# Fitting a minibinder to a strand edge of a Mycena spore coat protein U domain

An exposed β-strand poses a double chemical problem. Its backbone offers hydrogen bonds to a precisely aligned partner, whose side chains must also fit the surrounding surface. In this target, a spore coat protein U domain-containing protein from Mycena, that surface mixes aromatic rings, charged groups and a proline-rich loop.

Target sequence: MHFNLITILAPLVGFASLSTAQIGRRDCPDALRGGSFTVSPATLTPGAPFTVVANLTCANQLGFTPTYLDFYIQNNANNNGFELPILLSRGTYNQSADPPLYTFTTVLPRDPWIVGAVYEMVMDNSYARMLPPVGPGDTFISVGQVVAPINITGY

Starting 93-residue minibinder: MSKHFYMRLKGVKDGGKALVAAKLFRRDENGEIDKSGRFIVEFLGDVDKDNDDAVIDAILEFFKEWYGDDDLLDDDYFRRRLRRFFRRLRRLR

A model of the two together, with the target as the first chain:
Amino acid sequence: MHFNLITILAPLVGFASLSTAQIGRRDCPDALRGGSFTVSPATLTPGAPFTVVANLTCANQLGFTPTYLDFYIQNNANNNGFELPILLSRGTYNQSADPPLYTFTTVLPRDPWIVGAVYEMVMDNSYARMLPPVGPGDTFISVGQVVAPINITGY
Amino acid sequence: MSKHFYMRLKGVKDGGKALVAAKLFRRDENGEIDKSGRFIVEFLGDVDKDNDDAVIDAILEFFKEWYGDDDLLDDDYFRRRLRRFFRRLRRLR
Repeated sequence: MHFNLITILAPLVGFASLSTAQIGRRDCPDALRGGSFTVSPATLTPGAPFTVVANLTCANQLGFTPTYLDFYIQNNANNNGFELPILLSRGTYNQSADPPLYTFTTVLPRDPWIVGAVYEMVMDNSYARMLPPVGPGDTFISVGQVVAPINITGY
Repeated sequence: MSKHFYMRLKGVKDGGKALVAAKLFRRDENGEIDKSGRFIVEFLGDVDKDNDDAVIDAILEFFKEWYGDDDLLDDDYFRRRLRRFFRRLRRLR
């Protein structure tokens, strides 16, 4: 009498998939309030193309819908004073996007990448916020940043 | 010192106007700065009008909004740092 163990495991996989499918509504964790993004391939090579997909589901749900999204690479150990950030994409987010994605493909430049540096990709979420004016001519700008490490090889 | 947040302040002044950047990072459970995200408030405005508390209130309101119901943000600590910072800015030429 052989009943496949696979049948028992299939419902568990379905539960995991269902949980991720519901993340965009009442179950958005606070860590995703700026959005999230993935980089493909995970390891980048100068001169090779790569794609970034940002998911703004939780940013939209939690009230941080972007006006602008900016992506750049920076050296984790070297602030803007030593190695300037490399702009990858700058754009206006389509706030009516369904699914709520922002996607771009570009080529990693053949720059003098520093051996041993820890590079990271940064997404700047510039969202609209209404606060009462503090005084005449006073201005505030607020930006939430989402950061992920990246690997660069072949340089 | 806050156990749950780390704040960096920078500012420059030209005449009666200043540009101030306040960056706030969350610390993880080990006290390390969480590099997965940060929040930045930039203020451009008049710092000679002795309105520091209103500007500081606005900055802290942006921080509280971004980080949600996190009551771990130390208002008294960050407020004192911001007051000292704006006082120094007013003394610049």

All structures and binding effects described here came from computation, not experiment.

In the starting design, the binder's third strand paired with the target: Arg38, Ile40, Glu42 and Leu44 made backbone hydrogen bonds to target Gln145, Val143, Ile141 and Thr139, respectively. The binder's first helix lay alongside, reaching from target Phe140 to Arg33. Each new design was compared with its parent, the best design up to that point. Changes always refer to binder residues.

## The paired strand

The first design, Arg38→Tyr, ranked far lower than the parent. Besides pairing through its backbone, the arginine had rested against target Gln145 and formed another hydrogen bond with it. The tyrosine variant could not be placed reliably on the target, so its contacts were unknown. A rigid ring may be a poor substitute for a long, flexible hydrogen-bond donor.

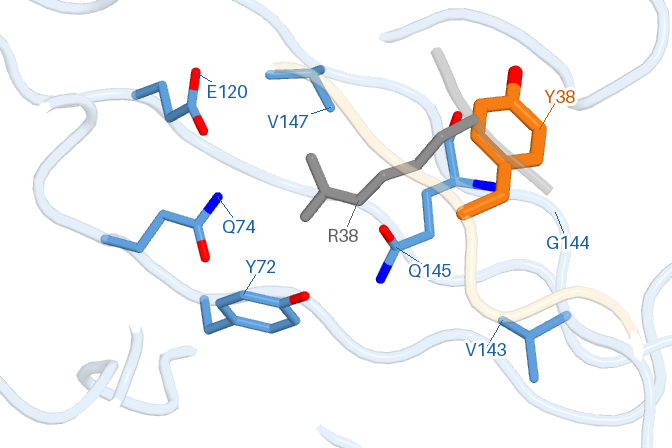
Arg38→Tyr laid onto the parent's pose, with the old side chain gray, the new one orange and target residues, including Glu120, Gln145 and Val147, blue. Only one of the repeated predictions is pictured each time, with dashes for its possible hydrogen bonds; a bond that most other predictions lack is treated as absent in the text.

Next door, Phe39→Trp also ranked far lower. Phenylalanine had nestled against target Tyr127, Ser142, Val143 and Gly144, whereas tryptophan gave no dependable binding arrangement. The larger ring perhaps could not fit so close to the paired backbones.

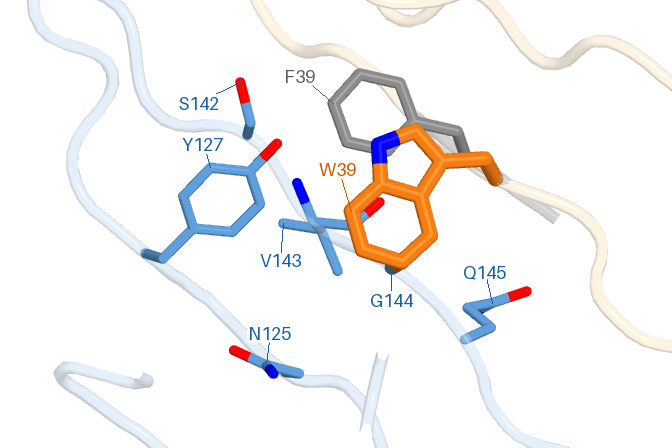
Phe39→Trp with target Tyr127 and Ser142 through Gln145.

Combining Arg8→His, Ser36→Val, Phe39→Tyr and Leu44→Ala gave a much lower rank. In the parent, first-strand Arg8 had no consistent target contact and loop residue Ser36 only grazed the surface, while Phe39 and Leu44 supplied packing and strand pairing. The new complex was uncertain, and no single change could be blamed.

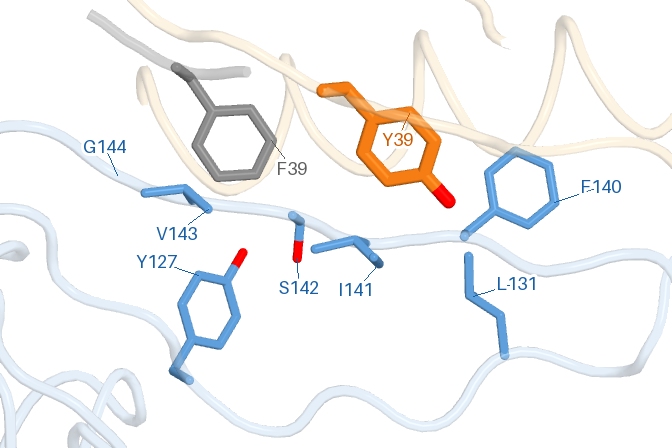
Phe39→Tyr laid onto the parent's pose, near target Tyr127, Ser142 and Gly144.

With Arg38→Glu, the design ranked far below the parent and its position on the target was unresolved. The change shortened the side chain that had met target Gln145 and reversed its charge. Since neutral tyrosine had also fared badly, the loss of arginine's own chemistry seemed a likelier explanation than negative charge alone.

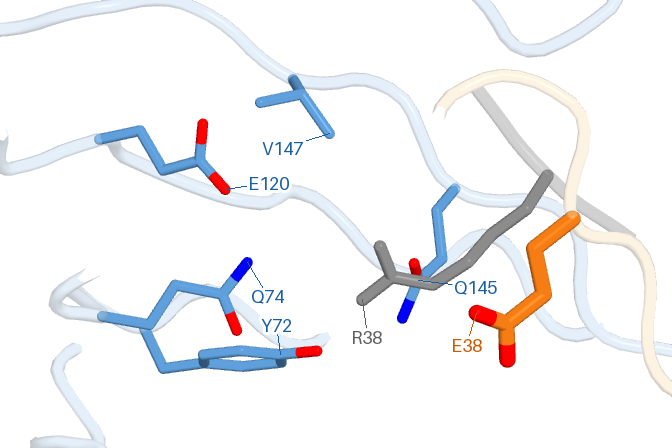
Arg38→Glu with target Glu120, Gln145 and Val147.

## The helix beside the strand

In the first helix, Glu65→Pro ranked far lower. Glutamate had lain against target Arg129 in a salt bridge, and no trustworthy pose emerged for its replacement. Proline lacks both the charge and the backbone NH that a helix uses for hydrogen bonding, so it may have distorted the helix too.

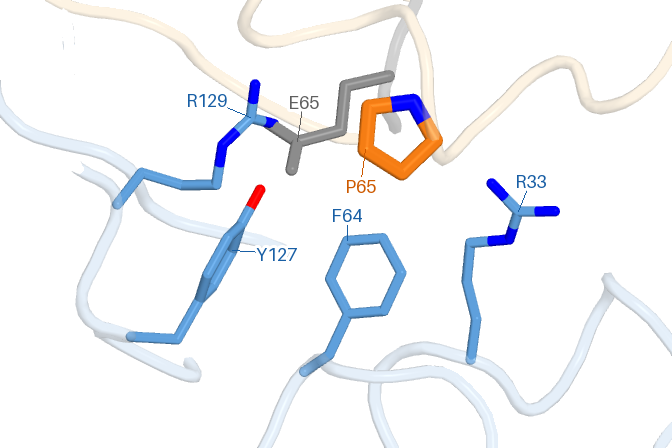
Glu65→Pro with target Arg33, Phe64, Tyr127 and Arg129.

A design carrying Lys17→Met, Arg38→Lys, Ile40→Val and Asp46→Ala ranked much lower. Second-strand Lys17 had only brushed target Gly137, while the other three had hydrogen-bonded to target Gln145, Val143 and Asp138, respectively. The changes at 38 and 40 were chemically conservative, but with the complex poorly defined, their effects could not be separated from the rest.

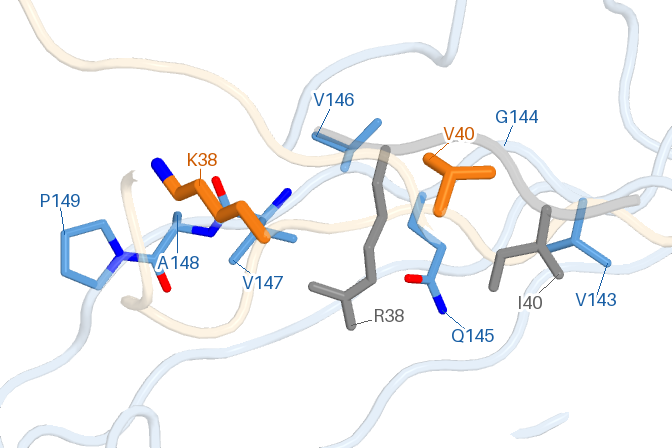
Arg38→Lys and Ile40→Val laid onto the parent's pose, along target Val143 through Pro149.

Together, Arg38→Leu, Phe39→Met, Ala58→Phe and Glu65→Gln ranked far lower. They removed the arginine beside target Gln145, the ring against Tyr127 and the charge facing Arg129, while adding bulk where alanine had touched Phe140. The prediction was too uncertain to show what replaced those contacts.

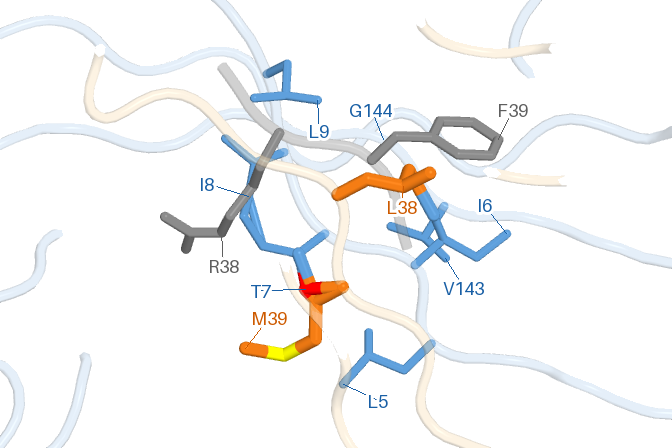
Arg38→Leu and Phe39→Met with target Leu5 through Leu9, Val143 and Gly144.

The set Glu42→Trp, Ala54→Trp, Val55→Tyr and Tyr67→Ser likewise ranked far lower. On the helix, Ala54 had skimmed target Val134, Val55 had contacted Val134 and Phe140, and Tyr67 had made a backbone hydrogen bond to Arg33. Three new rings may have crowded the interface, although no reliable structure confirmed this.

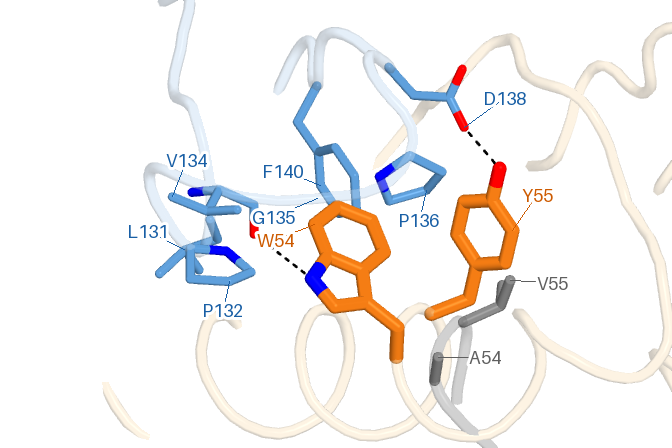
Ala54→Trp and Val55→Tyr with target Pro132, Val134 and Phe140.

Arg8→Ser, Arg38→Leu, Phe43→Tyr and Tyr67→Glu produced a much lower rank. Strand residue Phe43 had leaned on target Asp138 and Phe140, so this design altered packing residues at both ends of the paired segment. It found no convincing placement, leaving the cause open.

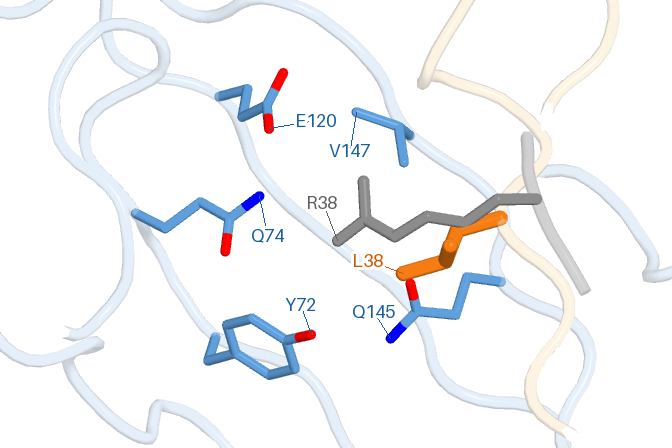
Arg38→Leu laid onto the parent's pose, near target Glu120, Gln145 and Val147.

## The strand entrance and the helix face

On its own, Ser36→Asn ranked lower. In the loop leading into the third strand, serine had lightly touched target Gln145 and Val147, and asparagine grazed only Val147. These marginal contacts did not explain the drop.

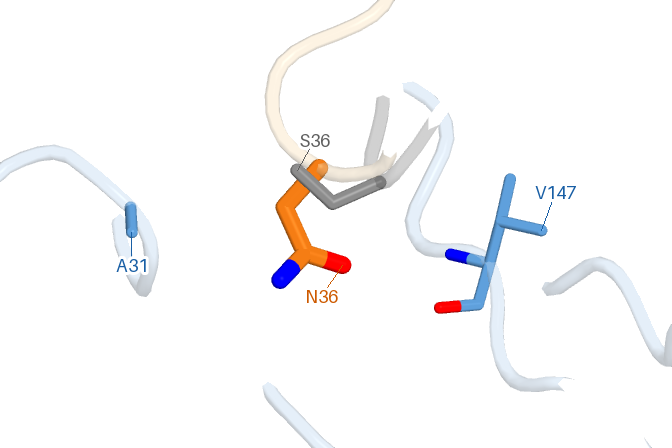
Ser36→Asn with target Ala31 and Val147.

A design carrying Gly37→His, Glu42→Tyr, Ala58→Tyr and Phe62→Leu ranked higher and became the parent. Where glycine had hardly reached the target, His37 contacted Ala31 and Val146 and hydrogen-bonded to the Ala31 backbone. Tyr42 kept the strand pairing and added packing against target Val143.

On the helix, Tyr58 extended beyond alanine's contact with target Phe140 to Leu131, Pro132 and Val134, and hydrogen-bonded to the Pro132 backbone. Leu62 retained target Leu131 and Phe140 but gave up Arg129 and Ser142. Elsewhere, binder Arg38 gained a salt bridge with target Glu120, and binder Val41 lost touch with Phe140. Broader surface coverage plausibly helped, but the credit belonged to the four changes as a group.

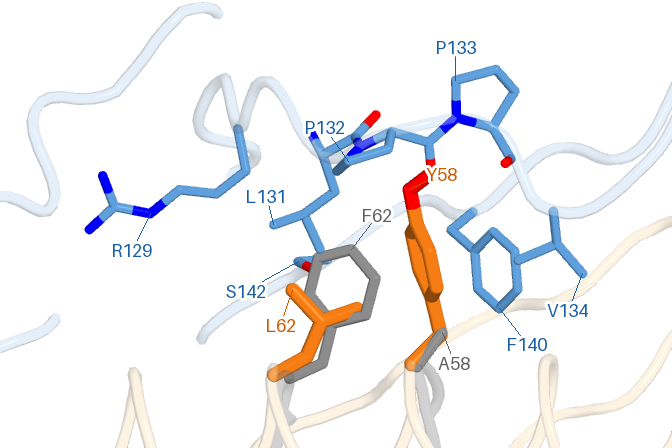
Phe62→Leu and Ala58→Tyr with target Leu131, Pro132, Val134 and Phe140.

Against this parent, Arg26→Asn, Phe39→Trp, Val55→Leu and Leu62→Phe ranked far lower. Second-strand Arg26 had sat near the like charge of target Arg33, and the other changes all enlarged side chains already packed against the target. No credible complex resulted. Tryptophan at 39 was a reasonable suspect, given its earlier effect alone.

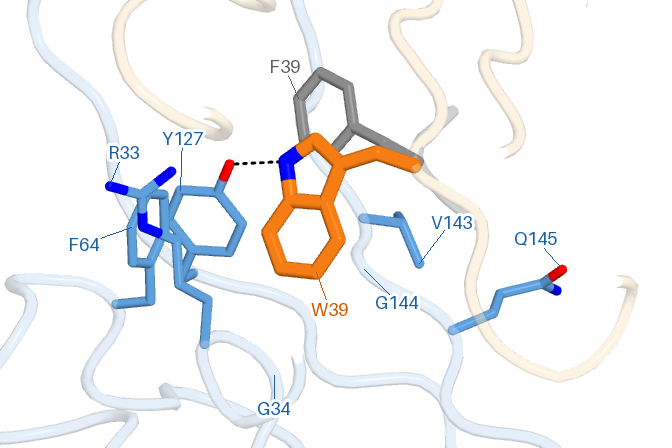
Phe39→Trp with target Arg33, Phe64, Tyr127 and Gly144.

## Around target Tyr127 and Val143

The helix change Trp66→Tyr ranked far higher and was carried forward. Tyrosine preserved the backbone hydrogen bond to target Arg33 and the packing against Arg33, Phe64, Tyr127 and Gly144. Where tryptophan had simply touched target Gly34, tyrosine hydrogen-bonded to its backbone, suggesting that a smaller ring with a polar tip suited this spot.

Other contacts shifted and may have contributed. Binder Arg26 gained packing and a salt bridge with target Asp30, and binder Tyr58 gained a hydrogen bond to Arg129. The salt bridges of binder Arg38 and Glu65 disappeared, as did the backbone hydrogen bond from Asp46.

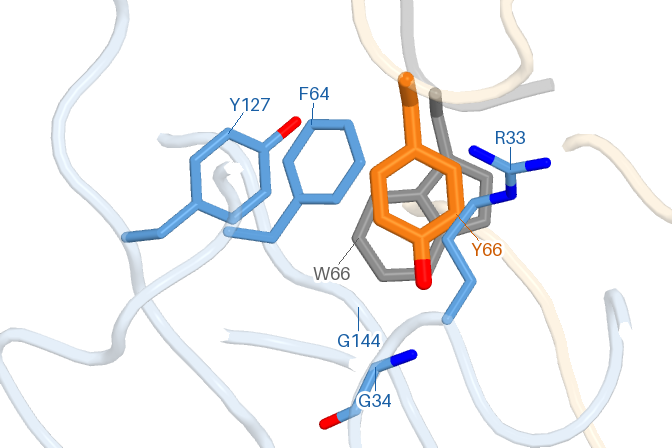
Trp66→Tyr with target Arg33, Gly34, Phe64, Tyr127 and Gly144.

Phe39→Glu ranked lower than the new parent. Glutamate still touched target Tyr127 and hydrogen-bonded to Tyr127, Ser142 and the Gly144 backbone, but lost the ring's packing on Ser142 and Val143. Hydrogen bonds from binder Tyr58 to target Arg129 and from binder Glu65 to the target's Met130 backbone also vanished. The new bonds probably did not repay the lost packing and the cost of taking a charge out of water.

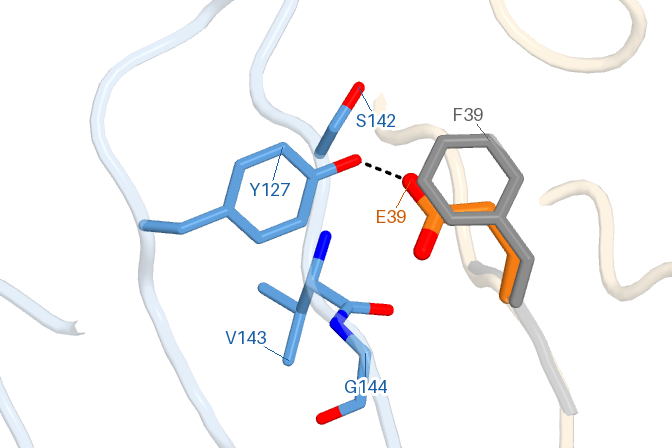
Phe39→Glu with target Tyr127, Ser142, Val143 and Gly144.

Further along the strand, Tyr42→His ranked far lower. Histidine maintained the backbone pairing with target Ile141 but lost tyrosine's packing against Ile141 and Val143. Those branched, nonpolar residues appeared to prefer the larger, more hydrophobic ring.

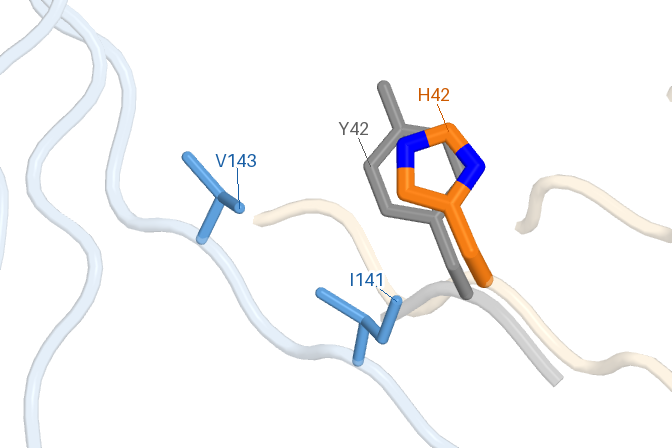
Tyr42→His with target Ile141 and Val143.

## The proline-rich loop

Combining His37→Tyr, Ala54→Asn, Tyr58→Ile and Glu61→Gln gave a higher rank, and all four were kept. Tyr37 added target Asp30 to histidine's contact with Ala31. Two previously marginal helix positions engaged the target loop, Asn54 by hydrogen-bonding to the Pro133 backbone and Gln61 by resting on Pro132. Ile58 retained only Pro132 and Phe140 from tyrosine's wider contacts and made none of its hydrogen bonds.

Binder Glu65 regained its salt bridge with target Arg129, while binder Leu62 lost contact with Phe140. Binder Arg26 stopped packing on target Asp30 and no longer sat close to Arg33. Sharing the loop among several side chains may have helped, though no change was tested alone.

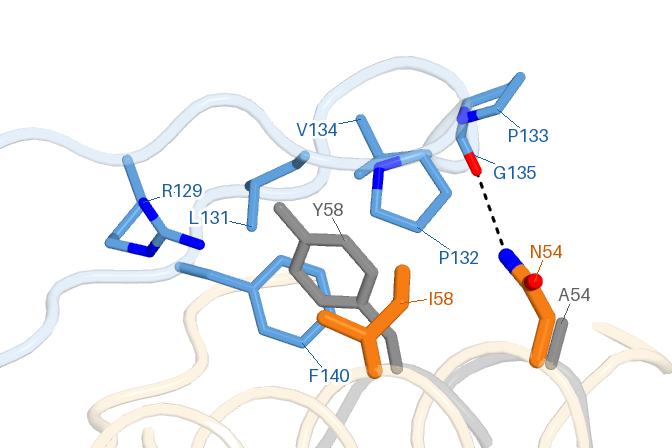
Tyr58→Ile and Ala54→Asn with target Pro132, Pro133, Val134 and Phe140.

## The whole interface

That design was the best overall, ranking far higher than the start with a confidently predicted interface. It carried Gly37→Tyr, Glu42→Tyr, Ala54→Asn, Ala58→Ile, Glu61→Gln, Phe62→Leu and Trp66→Tyr.

Final sequence: MSKHFYMRLKGVKDGGKALVAAKLFRRDENGEIDKSYRFIVYFLGDVDKDNDDNVIDIILQLFKEYYGDDDLLDDDYFRRRLRRFFRRLRRLR

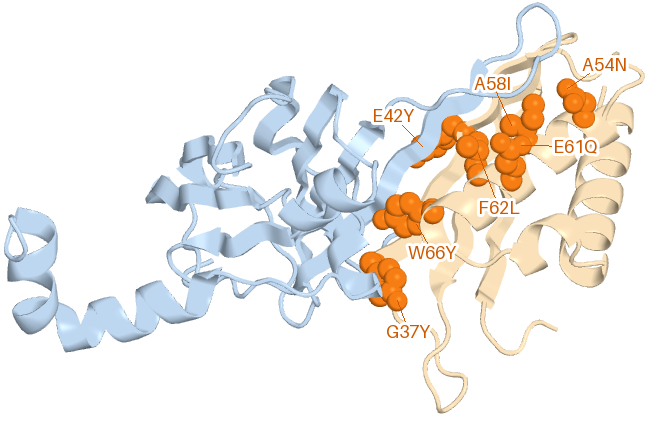
The final complex, with the target pale blue, the binder pale orange and side chains that differ from the start as orange spheres.

For this target, the predictions favored a binder strand paired through positions 38, 40, 42 and 44. It carried arginine at 38 beside target Gln145, phenylalanine at 39 against Tyr127, and tyrosine at 42 over Ile141 and Val143. On the helix, the clearest gain in predicted binding came from tyrosine at 66, which combined aromatic packing with a hydrogen bond to target Gly34. Grouped changes gave less direct support for a ring at 37, aliphatic side chains at 58 and 62, and neutral amides at 54 and 61 facing the loop.

The predictions disfavored tyrosine or glutamate at 38, extra bulk or negative charge at 39, histidine at 42, asparagine at 36 and proline at helix position 65. Overall, they favored hydrogen bonds added with the strand pairing and its close packing left intact.